# Reading the interface between a minibinder and a VOC domain

The target is a VOC domain-containing protein from the Terrabacteria group.

Target sequence: MENKFELAHLGINTPDPESALELAKLLSLVFNLNPRHGQKSEFAGEYFECMKSPFLGENGHIAMRTPDLDAAVEELRGKGFAFKMETAAYTEDGKLKNIYLDDEFGGFAIHIMRG

Starting minibinder: SPVEIIELIIIARRLRYLIRLFRALLRSGGDREEIRDLIEEINDIREEYIFVLIRYRNSDDGEGEEEAEELFREIRRLFQELAELIEEAAAEAQ

Predicted starting complex, target first:
């Protein structure tokens, strides 16, 4: 069975908190989204995460959501993709929540998340 | 730079301590809230590590590169060991 993936958000690198806020406000205005203040990021709706400092991926990061993350990781490993285990985040009950692919694609870091 | 190297050393020490604590907690039939708190701290250190890594690699000086690469390898191994402990704790809860 092939696992289903859905685009969750696009991460955009900015150099500082002021730049992140300005970009999130601009994107929210352009696309009629609700801005949201986060600890490490400024958000424009659910689609755009504007990082308050540079993060993984030269051009930014792409987050893809999937209902069964463990199965998706196994499927991707079967296709020859590796993961950055140091990026593995877990839920409070010990299930894998989020993990980055080892490589960058088109200058983007890619992570997959449970959901 | 020397700053990022020091930060990596501290991160490695914190991870080694958490591994010992996690193992001790699992052996004693660990409290679910204590395990939850450990997982949250591990997630926080993971994010801290990623930001340090990015700052180091955006650095232009290459100073301490051999030492940094050894620390990257060690920290990656430590996170793998923590992942195994987390999976063990999750399996015991079922």

All structures and binding outcomes here are computed predictions, with no affinity measurements behind them.

## Helix 2 and its neighbors

What happens when the binder takes Ile50Met and Asn58Arg, both in helix 2?

Prediction: The candidate scores above the start and becomes the running best. Met50 keeps isoleucine's contacts with target Phe55 and Thr87, but not Leu56. Arg58 lies against target Pro54, which asparagine only grazed, so its longer reach may help. Elsewhere, binder Arg36 loses its salt bridge to target Glu92.

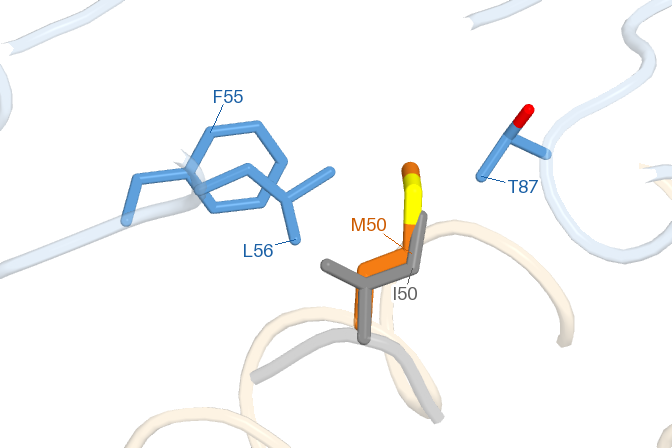
Ile50Met beside target Phe55, Leu56 and Thr87, with the old side chain gray, the new one orange and target residues blue. Throughout, dashed lines are the polar contacts of just the one model drawn; the text follows the consensus of the predictions, so the two can differ.

How do Arg36Lys and Asn43Ala, on the same helix, fare?

Prediction: The pair is predicted to bind far worse, and no reliable complex emerges. Arg36 rested against target Glu92, and Asn43 hydrogen-bonded to the backbone of target Tyr90. Lysine preserves the charge, whereas alanine's side chain cannot hydrogen-bond, making it the likelier cause.

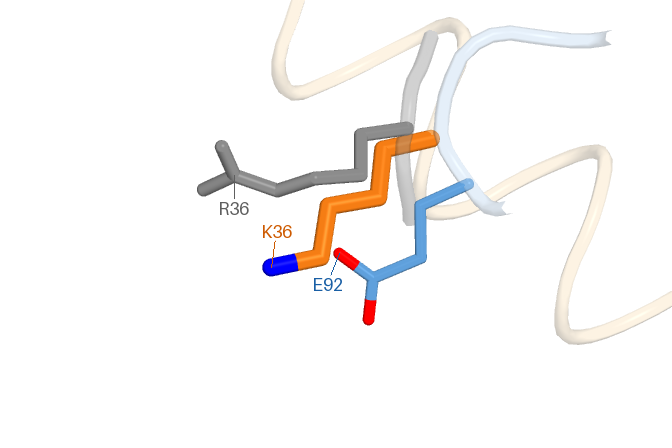
Arg36Lys with target Glu92.

What about Ile54Tyr in helix 2 with Ile86Trp in helix 3?

Prediction: The effect is strongly negative, and the binder's placement becomes uncertain. Ile54 sat against target Pro54, Phe55 and Leu56, and Ile86 against target Tyr90 and Gly94. Bulky rings may not fit one or both sites.

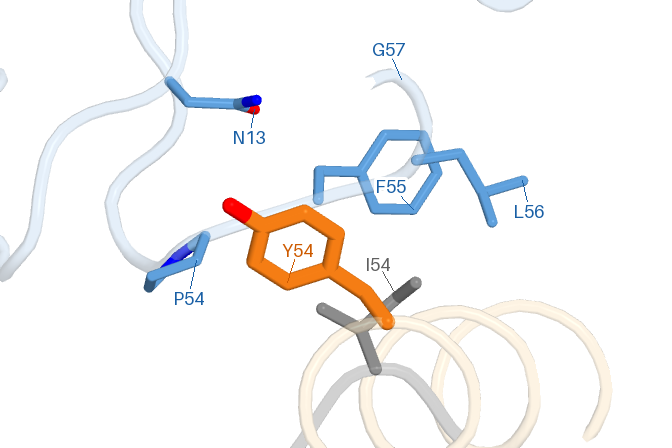
Ile54Tyr with target Pro54, Phe55 and Leu56.

Where do Asn43Phe and Met50Asp lead?

Prediction: This candidate falls far below the running best, with no dependable pose. Phenylalanine cannot make Asn43's hydrogen bond, and aspartate brings charge to where methionine touched target Phe55 and Thr87. Either could be costly.

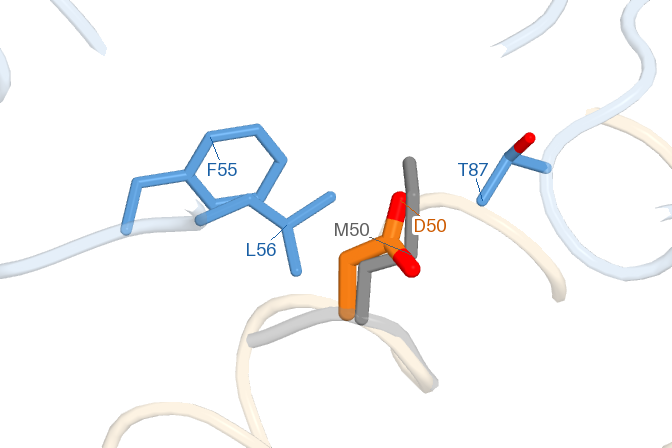
Met50Asp, laid onto the earlier design's pose, with target Phe55, Leu56 and Thr87.

What comes of Arg36Ala with Ile86Val?

Prediction: The candidate scores about level, and the running best stands. The smaller residues keep their partners: target Glu92 for Ala36, target Tyr90 and Gly94 for Val86. Both sites seem to tolerate trimming, although contacts lapse elsewhere, including binder Arg76's salt bridge to target Glu86.

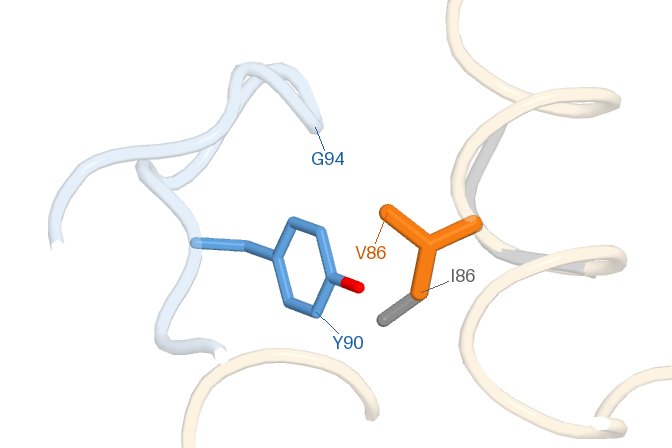
Ile86Val with target Tyr90 and Gly94.

## Around target Lys40

How does the binder respond to Glu47Ile and Phe51Gln in helix 2?

Prediction: By the model, it is far less likely to bind and has no settled position. Both original residues touched target Lys40, and Phe51 also met target Met51 and Phe55. Removing Glu47 leaves that lysine without a nearby acid, which may be the cost.

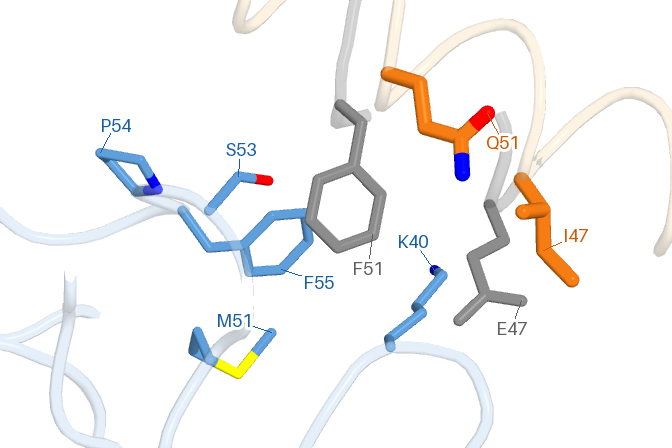
Phe51Gln and Glu47Ile with target Lys40, Met51 and Phe55.

And Arg13Glu in helix 1 with Phe51Asp?

Prediction: The candidate is predicted to bind far better and becomes the running best. Asp51 trades the ring's packing for a salt bridge to target Lys40, suggesting that this spot suits an acid. Position 13 has no lasting target contact either way, though its charge reversal could contribute. Binder Arg76 gains a salt bridge to target Asp102 while nearing the like-charged Lys84, and some packing on target Tyr90 and Gly94 disappears.

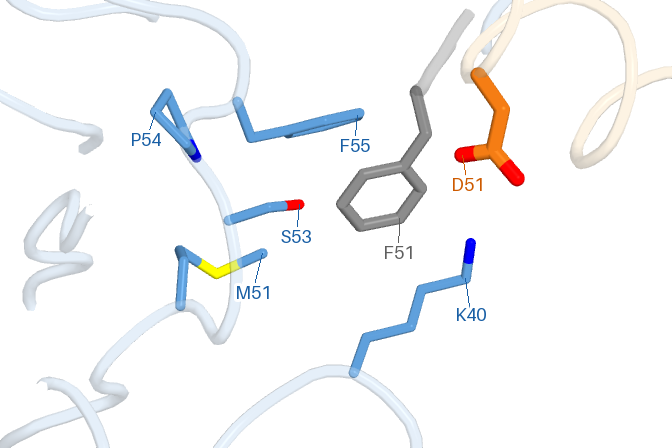
Phe51Asp with target Lys40, Met51 and Phe55.

## The target's stretch from Lys84 to Gly94

What do Arg36Glu and, in helix 3, Arg76Pro do?

Prediction: They are computed to be unfavorable. Glu36 sets a negative charge beside target Glu92. Pro76 touches target Glu86 but gives up arginine's salt bridges to Glu86 and Asp102, and proline may also strain the helix.

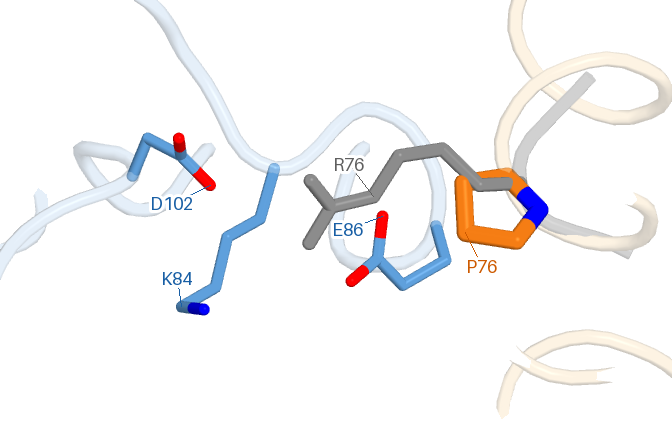
Arg76Pro with target Lys84, Glu86 and Asp102.

How do Asn43Tyr and Arg46Leu compare?

Prediction: They score far below the running best and yield no trustworthy pose. Arg46, in helix 2, ran along target Glu86 through Ala89 and hydrogen-bonded to the backbone of Ala88. Leucine cannot supply that bond, and tyrosine is probably too long to reproduce Asn43's.

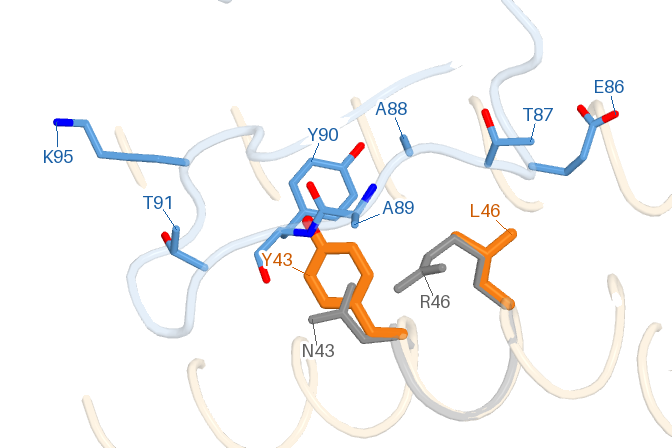
Arg46Leu and Asn43Tyr, laid onto the earlier design's pose, with target Glu86 through Tyr90.

What if Arg36Lys is paired with its neighbor, Ile35Leu?

Prediction: The effect is positive, and both mutations join the running best. Lys36 forms a salt bridge with target Glu92, where arginine was only touching. Neither residue at 35 contacts the target steadily, so the bridge is the more visible explanation. This also points to Asn43Ala as the earlier problem, although the background has changed.

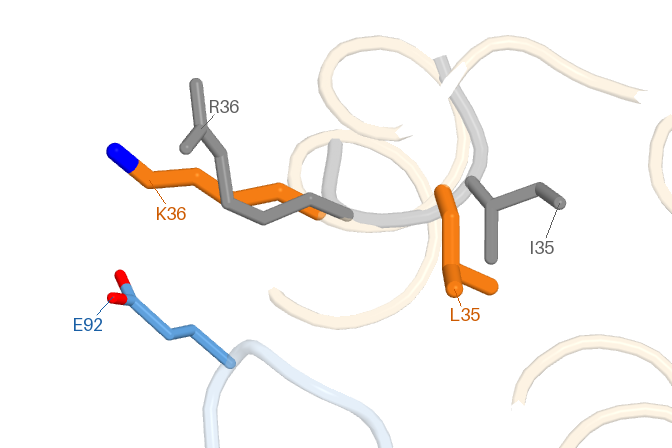
Arg36Lys and Ile35Leu with target Glu92.

What follows from Arg46Gly and Arg76Ile?

Prediction: The candidate is predicted to bind much worse. Gly46 merely brushes target Glu86, losing arginine's packing and its bond to target Ala88. Ile76 touches Glu86 but cannot form salt bridges. New packing on target Tyr90 and Gly94 apparently fails to compensate.

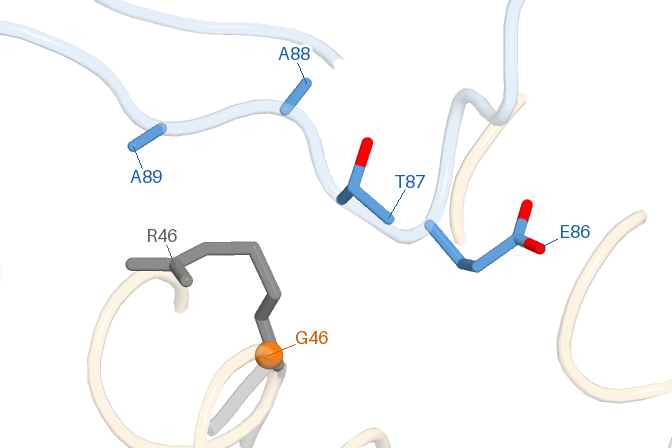
Arg46Gly with target Glu86, Thr87, Ala88 and Ala89.

What is the effect of Arg76Glu and Phe79Trp, both in helix 3?

Prediction: It is negative. Trp79 keeps phenylalanine's contact with target Glu86 and adds Met85, and binder Leu35 and Ile39 gain contacts too. But Glu76 faces target Glu86 with the same charge, and replacing attraction with repulsion plausibly outweighs that packing.

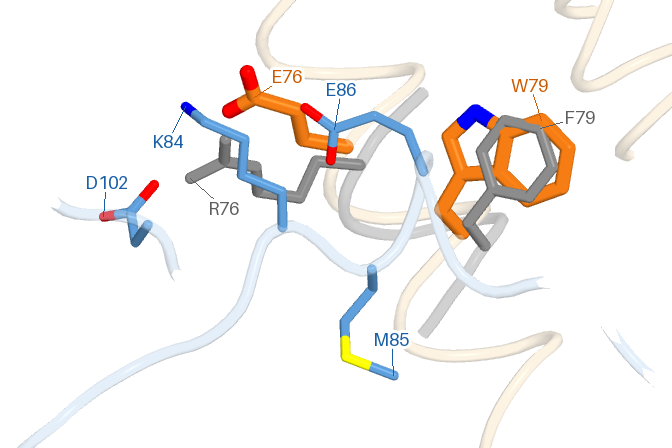
Arg76Glu and Phe79Trp with target Lys84, Met85, Glu86 and Asp102.

How about Ile39His in helix 2 with Arg76Asn?

Prediction: Binding is far less likely, by the model, which cannot place the binder reliably. Ile39 lay against target Glu92, and histidine changes both shape and polarity there. Short, neutral asparagine cannot replace Arg76's salt bridges. The two effects cannot be separated.

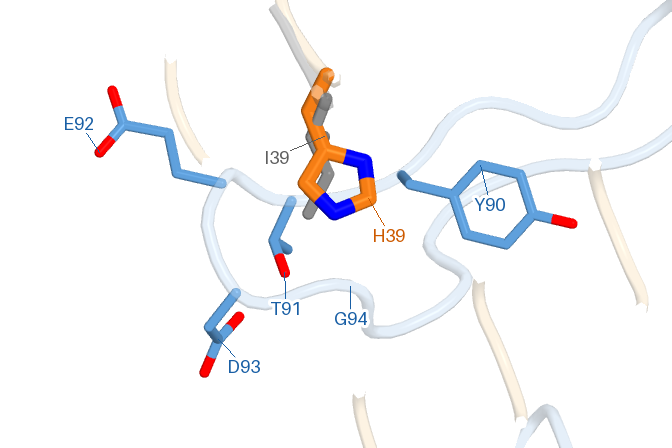
Ile39His with target Tyr90 through Gly94.

## Between target Lys40, Pro54 and Glu86

What does Asp51Glu bring alongside Arg76Ile?

Prediction: The candidate scores below the running best. Glu51 makes a salt bridge to target Lys40, which Asp51 only skims in the current model. Ile76 again loses the bridges to target Glu86 and Asp102, probably the greater change.

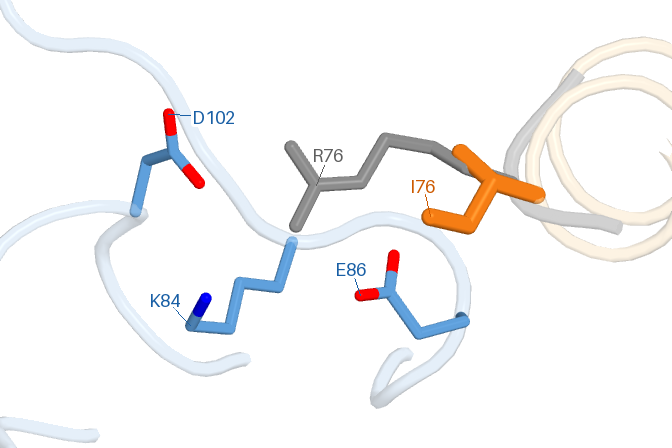
Arg76Ile with target Lys84, Glu86 and Asp102.

Where do Arg58Pro and Arg76Lys leave the design?

Prediction: It is predicted to bind worse. Arg58 touched target Pro54 and hydrogen-bonded to the backbone of Phe55, while proline makes no stable contact. Lys76 touches target Glu86 without bridging to it or Asp102, so charge alone may not substitute for arginine's reach and forked tip.

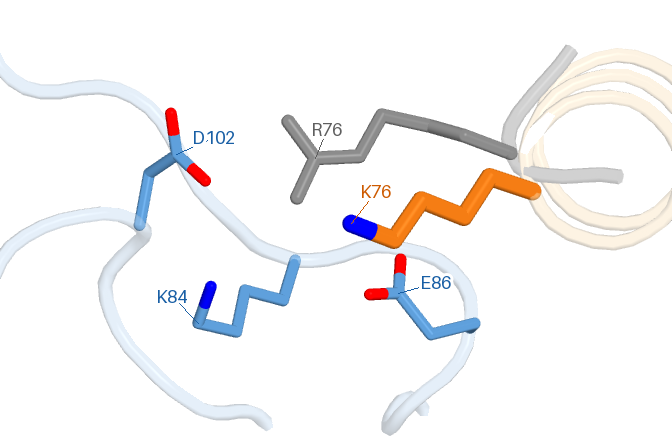
Arg76Lys with target Lys84, Glu86 and Asp102.

What about Asp51Ala with Arg58Glu?

Prediction: The pair is computed to be unfavorable. Ala51 loses touch with target Lys40. Glu58 only grazes target Ser53, and its acidic tip cannot donate arginine's hydrogen bond. As in the previous candidate, binder Met50 exchanges a contact with target Leu56 for one with Glu86, hinting that Arg58 steadies this region.

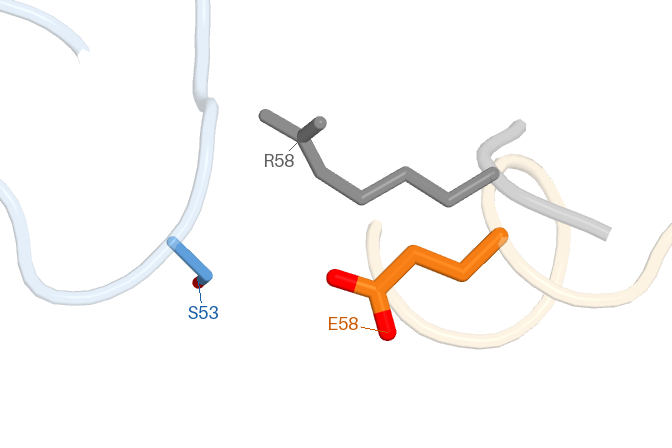
Arg58Glu near target Ser53, with the old binder laid onto the new pose.

How do Arg46Tyr and Arg76Met fare?

Prediction: The effect is strongly negative, leaving no credible pose. Tyrosine probably cannot copy Arg46's fit along target Glu86 through Ala89, and methionine offers length without the charge that paired Arg76 with the target's acids.

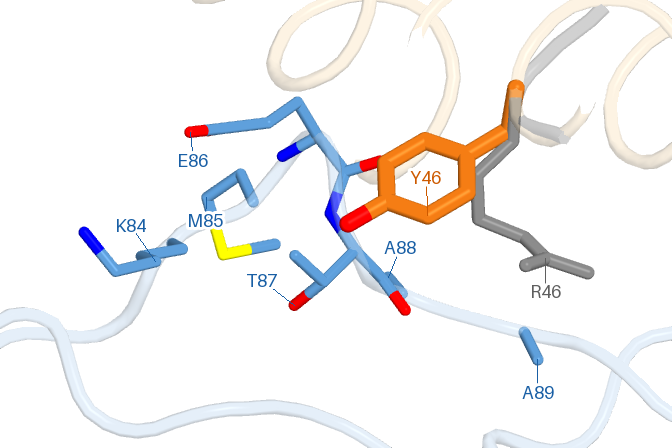
Arg46Tyr, laid onto the earlier design's pose, with target Lys84 through Ala89.

What happens with Leu53Tyr in helix 2 and Gln80Val in helix 3?

Prediction: The candidate scores above the running best and replaces it. Tyr53 lightly touches target Leu56, where leucine had no regular contact. Val80 meets target Met85 as glutamine did, and its nonpolar surface may suit methionine better. These small contact changes do not clearly explain the gain.

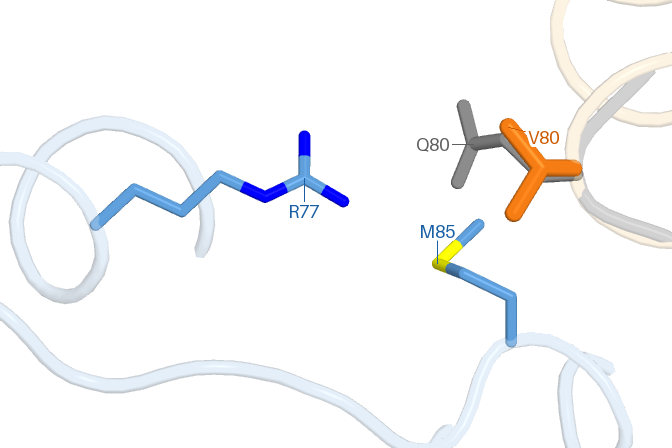
Gln80Val with target Arg77 and Met85.

## What this target wants

The best design overall carries Arg13Glu, Ile35Leu, Arg36Lys, Ile50Met, Phe51Asp, Leu53Tyr, Asn58Arg and Gln80Val. It is predicted to bind far better than the start, with a confidently modelled interface.

Final sequence: SPVEIIELIIIAERLRYLIRLFRALLRSGGDREELKDLIEEINDIREEYMDVYIRYRRSDDGEGEEEAEELFREIRRLFVELAELIEEAAAEAQ

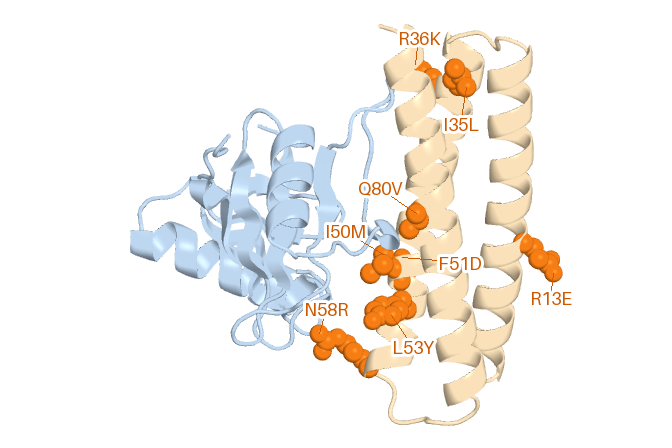
The final complex, with the target pale blue, the binder pale orange and side chains that differ from the start as orange spheres.

Because mutations came in pairs, preferences at single positions are inferences. The predictions favor keeping binder Asn43 and Arg46, which hydrogen-bond to the target backbone at Tyr90 and Ala88, and Arg76, which bridges to target Glu86 and Asp102. Every candidate replacing one of them scores lower.

They also favor Lys36 opposite target Glu92, an acid at 51 opposite target Lys40, retention of Glu47, and Arg58 reaching target Pro54 and Phe55. Moderately sized nonpolar side chains suit the packing sites: Met50 and Ile54 on target Phe55 and Leu56, Val80 on target Met85, and isoleucine or valine at 86 on target Tyr90 and Gly94. Binder Tyr49 and Phe79 add aromatic packing against target Glu86.

The predictions argue against acids at binder positions 36, 50, 58 and 76, proline at 58 or 76, large rings at both 54 and 86, and trading the backbone hydrogen bonds or Arg76's salt bridges for extra packing.